Sequence variants of a minibinder against a MORN repeat protein

The starting design is a 78-residue minibinder that lays its first strand alongside a strand of its target, a MORN repeat variant from Chryseobacterium taklimakanense. The structures and the effect of each substitution are inferred from computer predictions, not measured.

Target sequence: MFFMICCTPKKVNQYVKINGAQLRDGLWLESYDSDIGKLQAKGRYYKGEKVGIWKTSFQGKKYQKDVIKDGIIKTKIYHANGKIMQKGQSRTDISSNERHWYYFGDWKYYDDKGKILFIRKYVLGKKVDSINMKK

Starting binder sequence: MLLVSQFIKTVKALGQRFTLSVTVLEDDEDDLFAFIEYQSDNGPPKSVLVPLTDPDDAEKEALRIGLRLVKAEAEKNA

Co-folded model of the target and the binder:
Amino acid sequence: MFFMICCTPKKVNQYVKINGAQLRDGLWLESYDSDIGKLQAKGRYYKGEKVGIWKTSFQGKKYQKDVIKDGIIKTKIYHANGKIMQKGQSRTDISSNERHWYYFGDWKYYDDKGKILFIRKYVLGKKVDSINMKK
Amino acid sequence: MLLVSQFIKTVKALGQRFTLSVTVLEDDEDDLFAFIEYQSDNGPPKSVLVPLTDPDDAEKEALRIGLRLVKAEAEKNA
Repeated sequence: MFFMICCTPKKVNQYVKINGAQLRDGLWLESYDSDIGKLQAKGRYYKGEKVGIWKTSFQGKKYQKDVIKDGIIKTKIYHANGKIMQKGQSRTDISSNERHWYYFGDWKYYDDKGKILFIRKYVLGKKVDSINMKK
Repeated sequence: MLLVSQFIKTVKALGQRFTLSVTVLEDDEDDLFAFIEYQSDNGPPKSVLVPLTDPDDAEKEALRIGLRLVKAEAEKNA
């Protein structure tokens, strides 16, 4: 007789109530439309805020990975072959009545063979430089 | 189009409370646009996409346009 350990299925797409508001919390599976078609995202919320690692797929293939820490979002977007297409970072500043998201620092763009093509530099969402690495 | 920044703010006008969202976008010719969304607590959401003319202060220009739209909407509701 085999002894089986019963694994309780994780609950997904849950809410918590804080000060009368329903906020997303815990593991979430999301689907949304984009320029390339329908995307599926998976990650965690903490009291209405995205935290940790978020993974986005397109037609079952890895499309995007976001690592979120201390208001900074480090982003990688992939070619269909799994090589990095672009990477960079954004920041969200949150106050009592305002949410401000913006690109900052270097954003690097690659061909599907892993060769860097160009770098765009951002300050508070403003592109302040573009460096073409093409031969 | 590429999204490069976004403000989401609560704004009051004529005693009415609005959520205002302004998003700065780049096209592939590096021209800038604002996608502006606004909604009062009791009203339908509204949006507009407008070209921006000041690349050095794009967010400020977008916010100024958004605040003008909120004010006009508040006046219509009053």

Backbone hydrogen bonds join binder Val4, Gln6, Ile8 and Thr10 to target Tyr103, Trp101, Arg99 and Asn97, respectively. Binder Leu2, Leu3, Val4 and Ser5 rest against target Tyr103, Trp101, Tyr122 and Tyr102, in that order. Further along, binder Phe7 lies against target Glu98 and His100, and binder Lys9 forms a salt bridge with that glutamate. Outside this strand, binder Glu26 and Asp30 pair with target Lys127, binder Asp56 pairs with target Lys126, and binder Glu59 hydrogen bonds to target His100.

Each variant is made from the running best, initially the starting design, and compared with it. Substitutions always refer to the binder.

It seems from the prediction that the S5R variant binds the target far less strongly than the running best. Binder Ser5 sits within the paired strand, against target Tyr102, and with arginine there the binder can no longer be placed reliably. A long, charged side chain may not fit where serine does, though there are no trustworthy new contacts to confirm this. Serine stays.

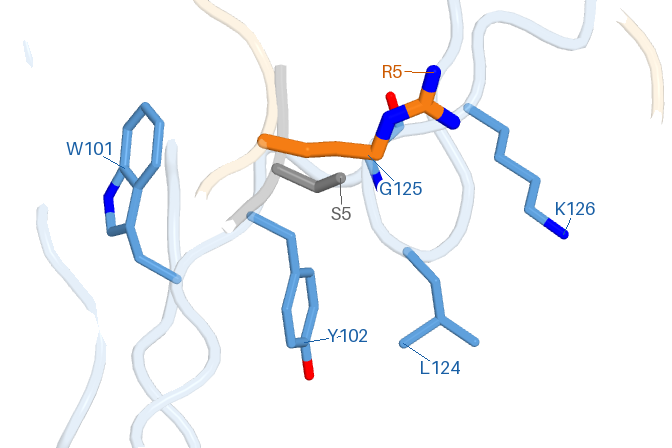
S5R near target Trp101, Tyr102 and Lys126, with the old side chain in gray, the new one in orange and target residues in blue. Dashes in these pictures mark polar contacts in a single prediction; only those that persist from model to model count as bonds in the text.

The modeled complex suggests that L2E greatly tightens binding relative to the running best. Leucine, near the start of the binder's first strand, only leans on target Tyr103. Glutamate keeps that contact, also lies against target Tyr109, hydrogen bonds to both tyrosines and to target Gln86, and forms a salt bridge with target Arg120. A carboxylate plausibly suits this cluster of hydrogen bond donors and positive charge in a way that leucine cannot. L2E is carried forward.

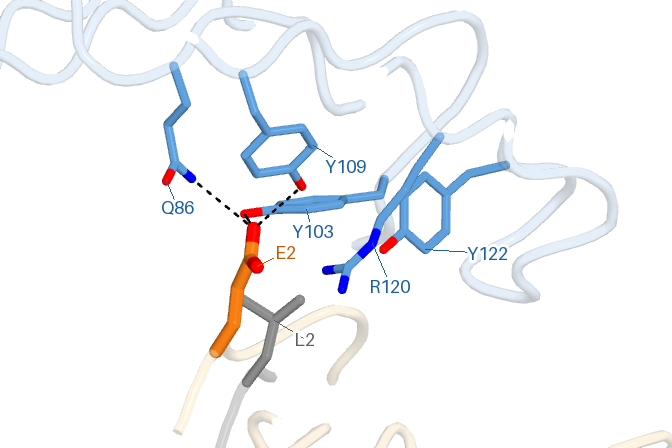
L2E with target Gln86, Tyr103, Tyr109 and Arg120.

For the T10D+P55S variant, the predicted verdict is a roughly equivalent binder. Aspartate at binder position 10 keeps threonine's hydrogen bond to target Asn97, which runs between backbones and so may depend little on the side chain. In a binder loop, Pro55 only grazes target Lys126, and serine makes no lasting contact. Little changes at the interface, and neither substitution is kept.

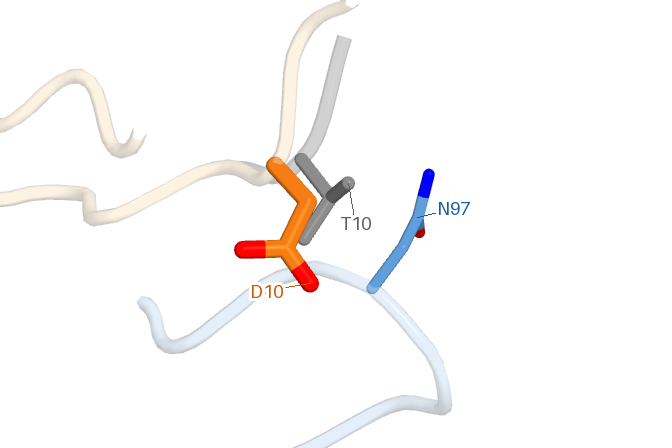
T10D beside target Asn97.

The V4Y variant's predicted engagement with the target fades sharply. Like valine, tyrosine holds the backbone bond to target Tyr103 and nestles against target Tyr103 and Tyr122, but it also reaches target Gly125. Elsewhere, binder Glu26 trades its hydrogen bond to target Tyr122 for a salt bridge with target Arg120, binder Glu59 stops resting on target His100, and binder Asp56 gains a backbone hydrogen bond to target Lys126. The large ring may be nudging the interface out of its preferred fit, despite the added contacts. Valine stays.

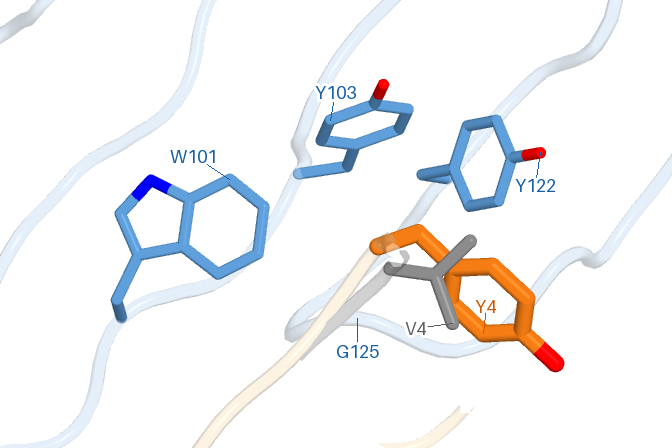
V4Y among target Tyr103, Tyr122 and Gly125.

In the prediction, the E2T variant seems to bind less strongly than the running best. Threonine still touches target Tyr103, but gives up glutamate's hydrogen bonds and its salt bridge with target Arg120, probably because it is short and uncharged. Binder Glu26 picks up a salt bridge with that arginine, apparently without making up the loss. Glutamate is retained.

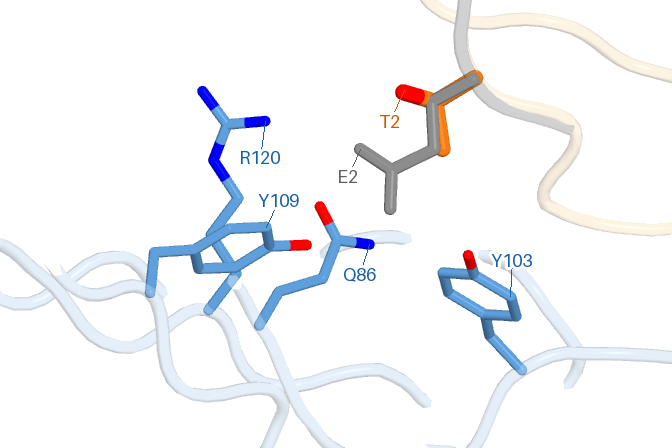
E2T with target Gln86, Tyr103, Tyr109 and Arg120.

Modeling suggests that K9G loosens binding greatly compared with the running best. Binder Lys9 lies along target Glu98 and pairs with its charge, whereas the glycine variant yields no dependable arrangement of the complex. Glycine removes the side chain and also makes a strand more flexible, so either effect could undermine the pairing. The substitution is dropped.

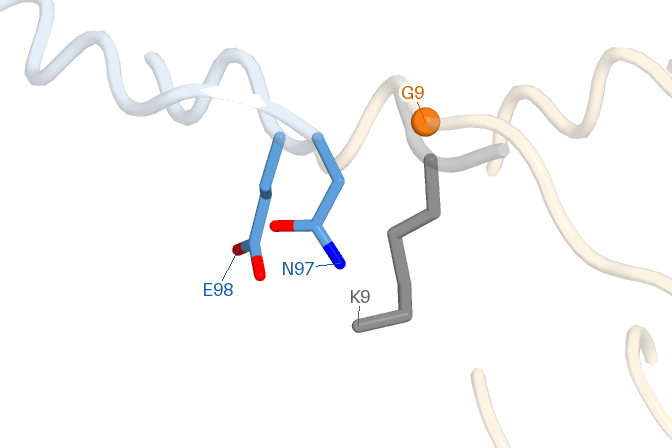
K9G, laid onto the earlier design's pose, near target Asn97 and Glu98.

The computed verdict on the F7L variant is an improved binder. In the running best, binder Phe7 rests only against target His100, while leucine touches both target Glu98 and His100. The smaller, branched side chain may settle more easily between these neighbors on one face of the target strand. F7L joins L2E in the running best.

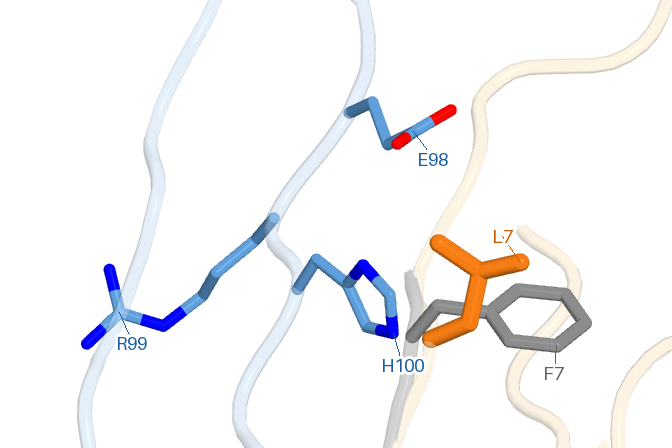
F7L alongside target Glu98, Arg99 and His100.

The E2R+I8L variant's engagement with the target is expected to fade. Arginine at binder position 2 loses the hydrogen bonds to target Gln86, Tyr103 and Tyr109 and brings a positive charge close to target Arg120. Leucine at binder position 8 reproduces isoleucine's backbone bond and side chain contact with target Arg99. The contacts point toward the charge reversal, but this variant does not separate the two substitutions. Neither is kept.

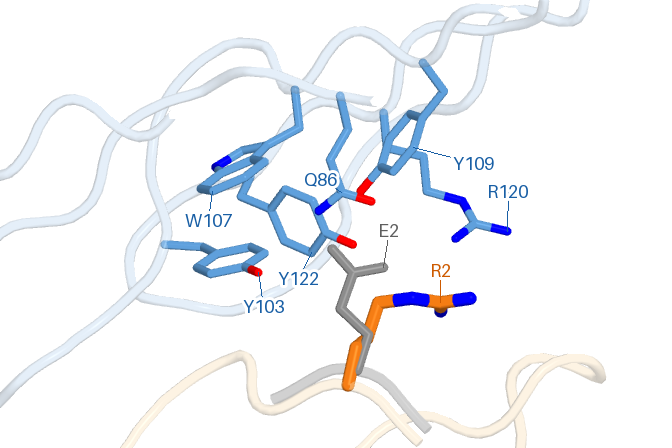
E2R with target Gln86, Tyr103, Tyr109 and Arg120.

It appears from the model that the M1K+P55W variant binds far less strongly than the running best. At the binder's tip, Met1 just brushes target Asp35, and lysine makes a backbone hydrogen bond to it. Tryptophan at binder position 55 loses proline's faint touch on target Lys126 and finds no steady partner. These small contact changes do not explain so large a drop. Both substitutions are discarded.

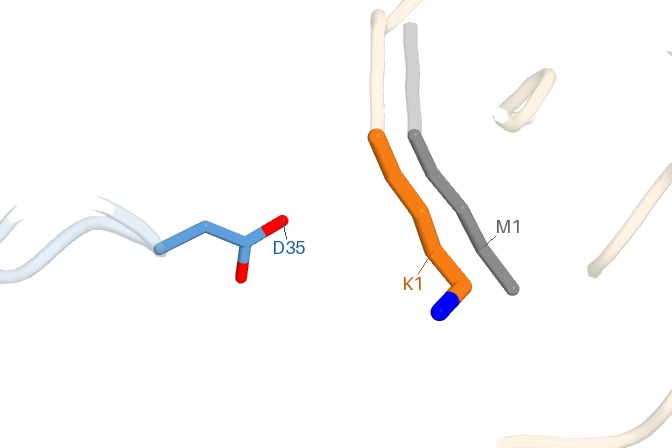
M1K beside target Asp35.

The modeled complex indicates that E2N loosens binding relative to the running best. Asparagine keeps a hydrogen bond to target Tyr103 but loses those to target Gln86 and Tyr109, along with the close fit against the tyrosine rings. Binder Gln6 now touches target Trp101 and binder Glu26 pairs with target Arg120, apparently too little to compensate. Polarity alone seems insufficient at position 2 without glutamate's reach and charge, and glutamate stays.

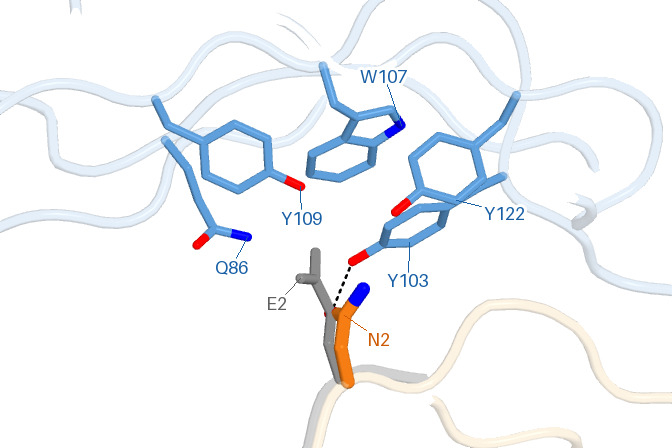
E2N with target Gln86, Tyr103 and Tyr109.

For the Q6F variant, the predicted verdict is a severely impaired binder. In the middle of the binder's paired strand, phenylalanine preserves glutamine's backbone bond to target Trp101 and adds side chain contact with it. An aromatic ring beside tryptophan looks attractive on paper, and the contacts leave the loss unexplained. Glutamine is retained.

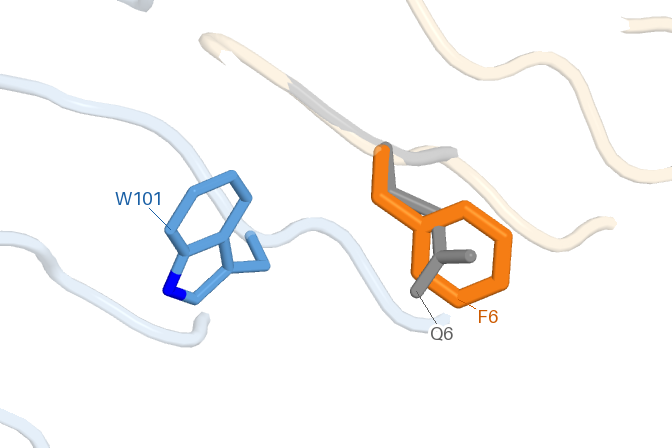
Q6F next to target Trp101.

The E2K variant's engagement with the target likely fades, according to the prediction. Lysine hydrogen bonds to target Tyr109, but loses glutamate's bonds to target Gln86 and Tyr103 and puts a positive charge near target Arg120, which gains binder Glu26 as a partner. Lost bonds and charge repulsion are both plausible causes, although the neutral replacements suggest that losing glutamate is costly even without repulsion. The running best is unchanged.

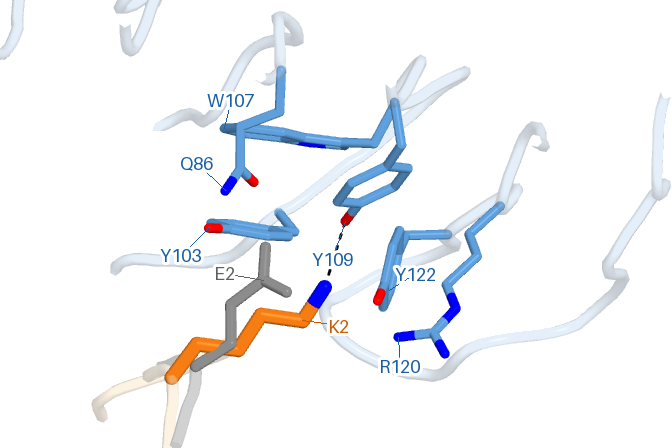
E2K with target Gln86, Tyr103, Tyr109 and Arg120.

As modeled, the V4L variant seems to bind about as strongly as the running best. Leucine keeps valine's backbone bond to target Tyr103 and its place against target Tyr103 and Tyr122, so a slightly larger aliphatic group appears to fit. Binder Glu26 loses its hydrogen bond to target Tyr122 here too, which suggests that this loss alone does not account for the V4Y result. Valine stays.

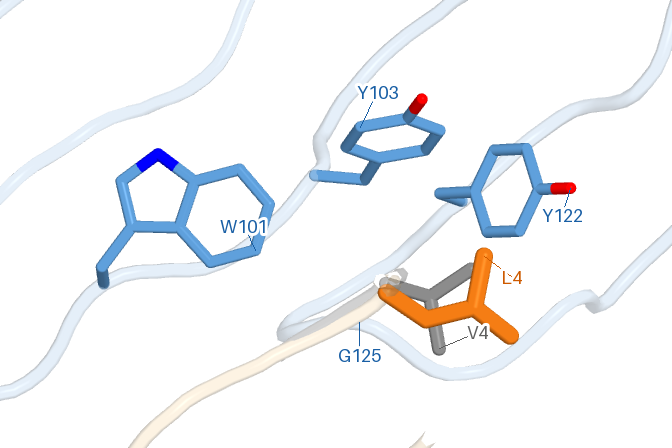
V4L among target Trp101, Tyr103 and Tyr122.

The modeled complex suggests that D27S+D57N tightens binding relative to the running best. Binder position 27 lies in the second strand and position 57 in a loop, and neither holds a steady contact with the target before or after, so direct contacts do not explain the gain. Each substitution removes a negative charge next to an acidic interface residue, binder Glu26 or Asp56, which might ease repulsion within the binder. Neither can be credited alone, and both are carried forward.

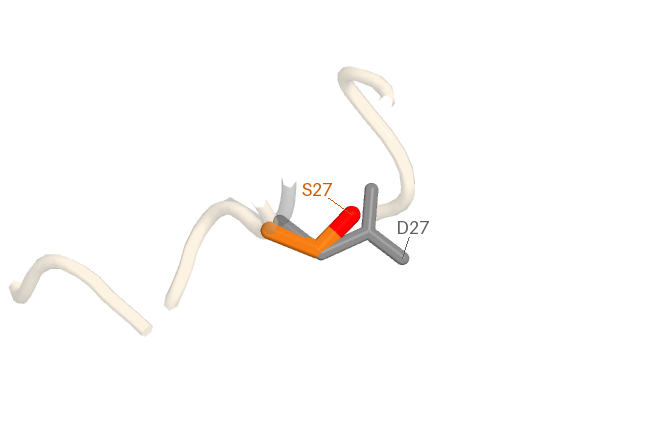
D27S, with no target residue close enough to be drawn.

The computed verdict on the V4Y+D30R variant is an impaired binder. Tyrosine again keeps valine's contacts and extends to target Gly125. In the binder's third strand, Asp30 forms salt bridges with target Arg120 and Lys127, and arginine replaces them with a like charge near both. Binder Glu26 also loses its hydrogen bond to target Tyr122 and its snug contact with target Lys127, while binder Asp56 loses its salt bridge with target Lys126. Repulsion is plausible, but V4Y is already unfavorable alone, so the share due to D30R is unknown. Neither is kept.

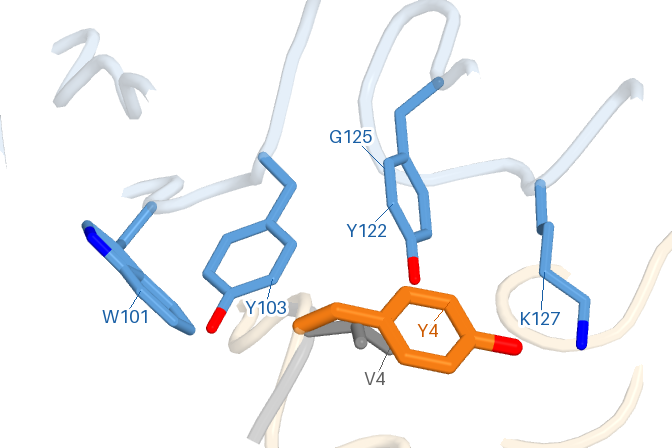
V4Y with target Tyr103, Tyr122, Gly125 and Lys127.

The I8Q variant's predicted engagement with the target remains about steady. Glutamine gives up isoleucine's side chain contact with target Arg99 but keeps the backbone hydrogen bond, suggesting that the backbone matters more at this point in the binder strand. Isoleucine is retained.

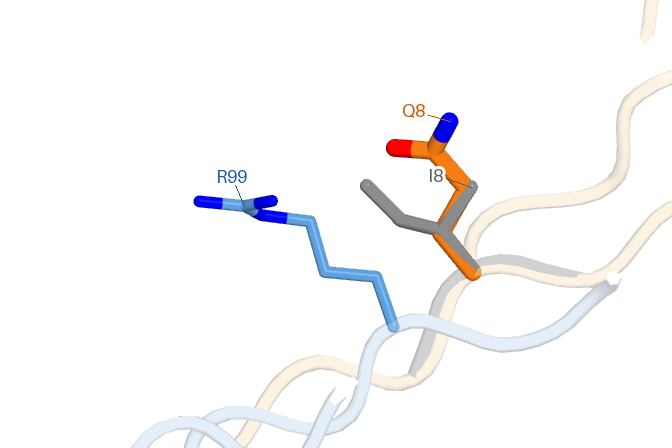
I8Q beside target Arg99.

The best design of the series carries L2E+F7L+D27S+D57N. It is predicted to bind far more strongly than the starting design, and its interface is modeled with confidence.

Final binder sequence: MELVSQLIKTVKALGQRFTLSVTVLESDEDDLFAFIEYQSDNGPPKSVLVPLTDPDNAEKEALRIGLRLVKAEAEKNA

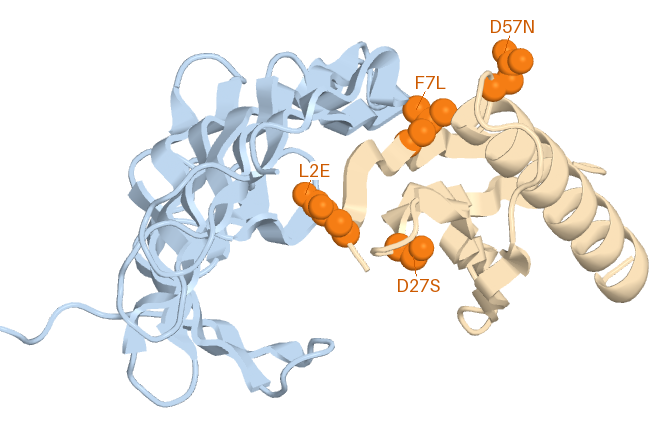
The whole final complex, with the target in pale blue, the binder in pale orange and the side chains that differ from the start as orange spheres.

Against this target, the predictions favor a binder strand that pairs through the backbone at positions 4, 6, 8 and 10, anchored by glutamate at position 2 among target Gln86, Tyr103, Tyr109 and Arg120. Along that strand they favor valine or leucine at position 4, serine over arginine at 5, glutamine over phenylalanine at 6, leucine over phenylalanine at 7, and lysine over glycine at 9, opposite target Glu98. Positions 8 and 10 appear more tolerant.

Beyond the strand, the favored design keeps acidic side chains at binder positions 26, 30 and 56, facing the target's Arg120, Lys126 and Lys127, and carries neutral serine and asparagine together at 27 and 57. The predictions argue against neutral or positive residues at position 2, aromatic rings at 4 or 6, and the M1K+P55W combination. With less certainty, they also argue against a positive charge at position 30, where it faces the target's basic patch.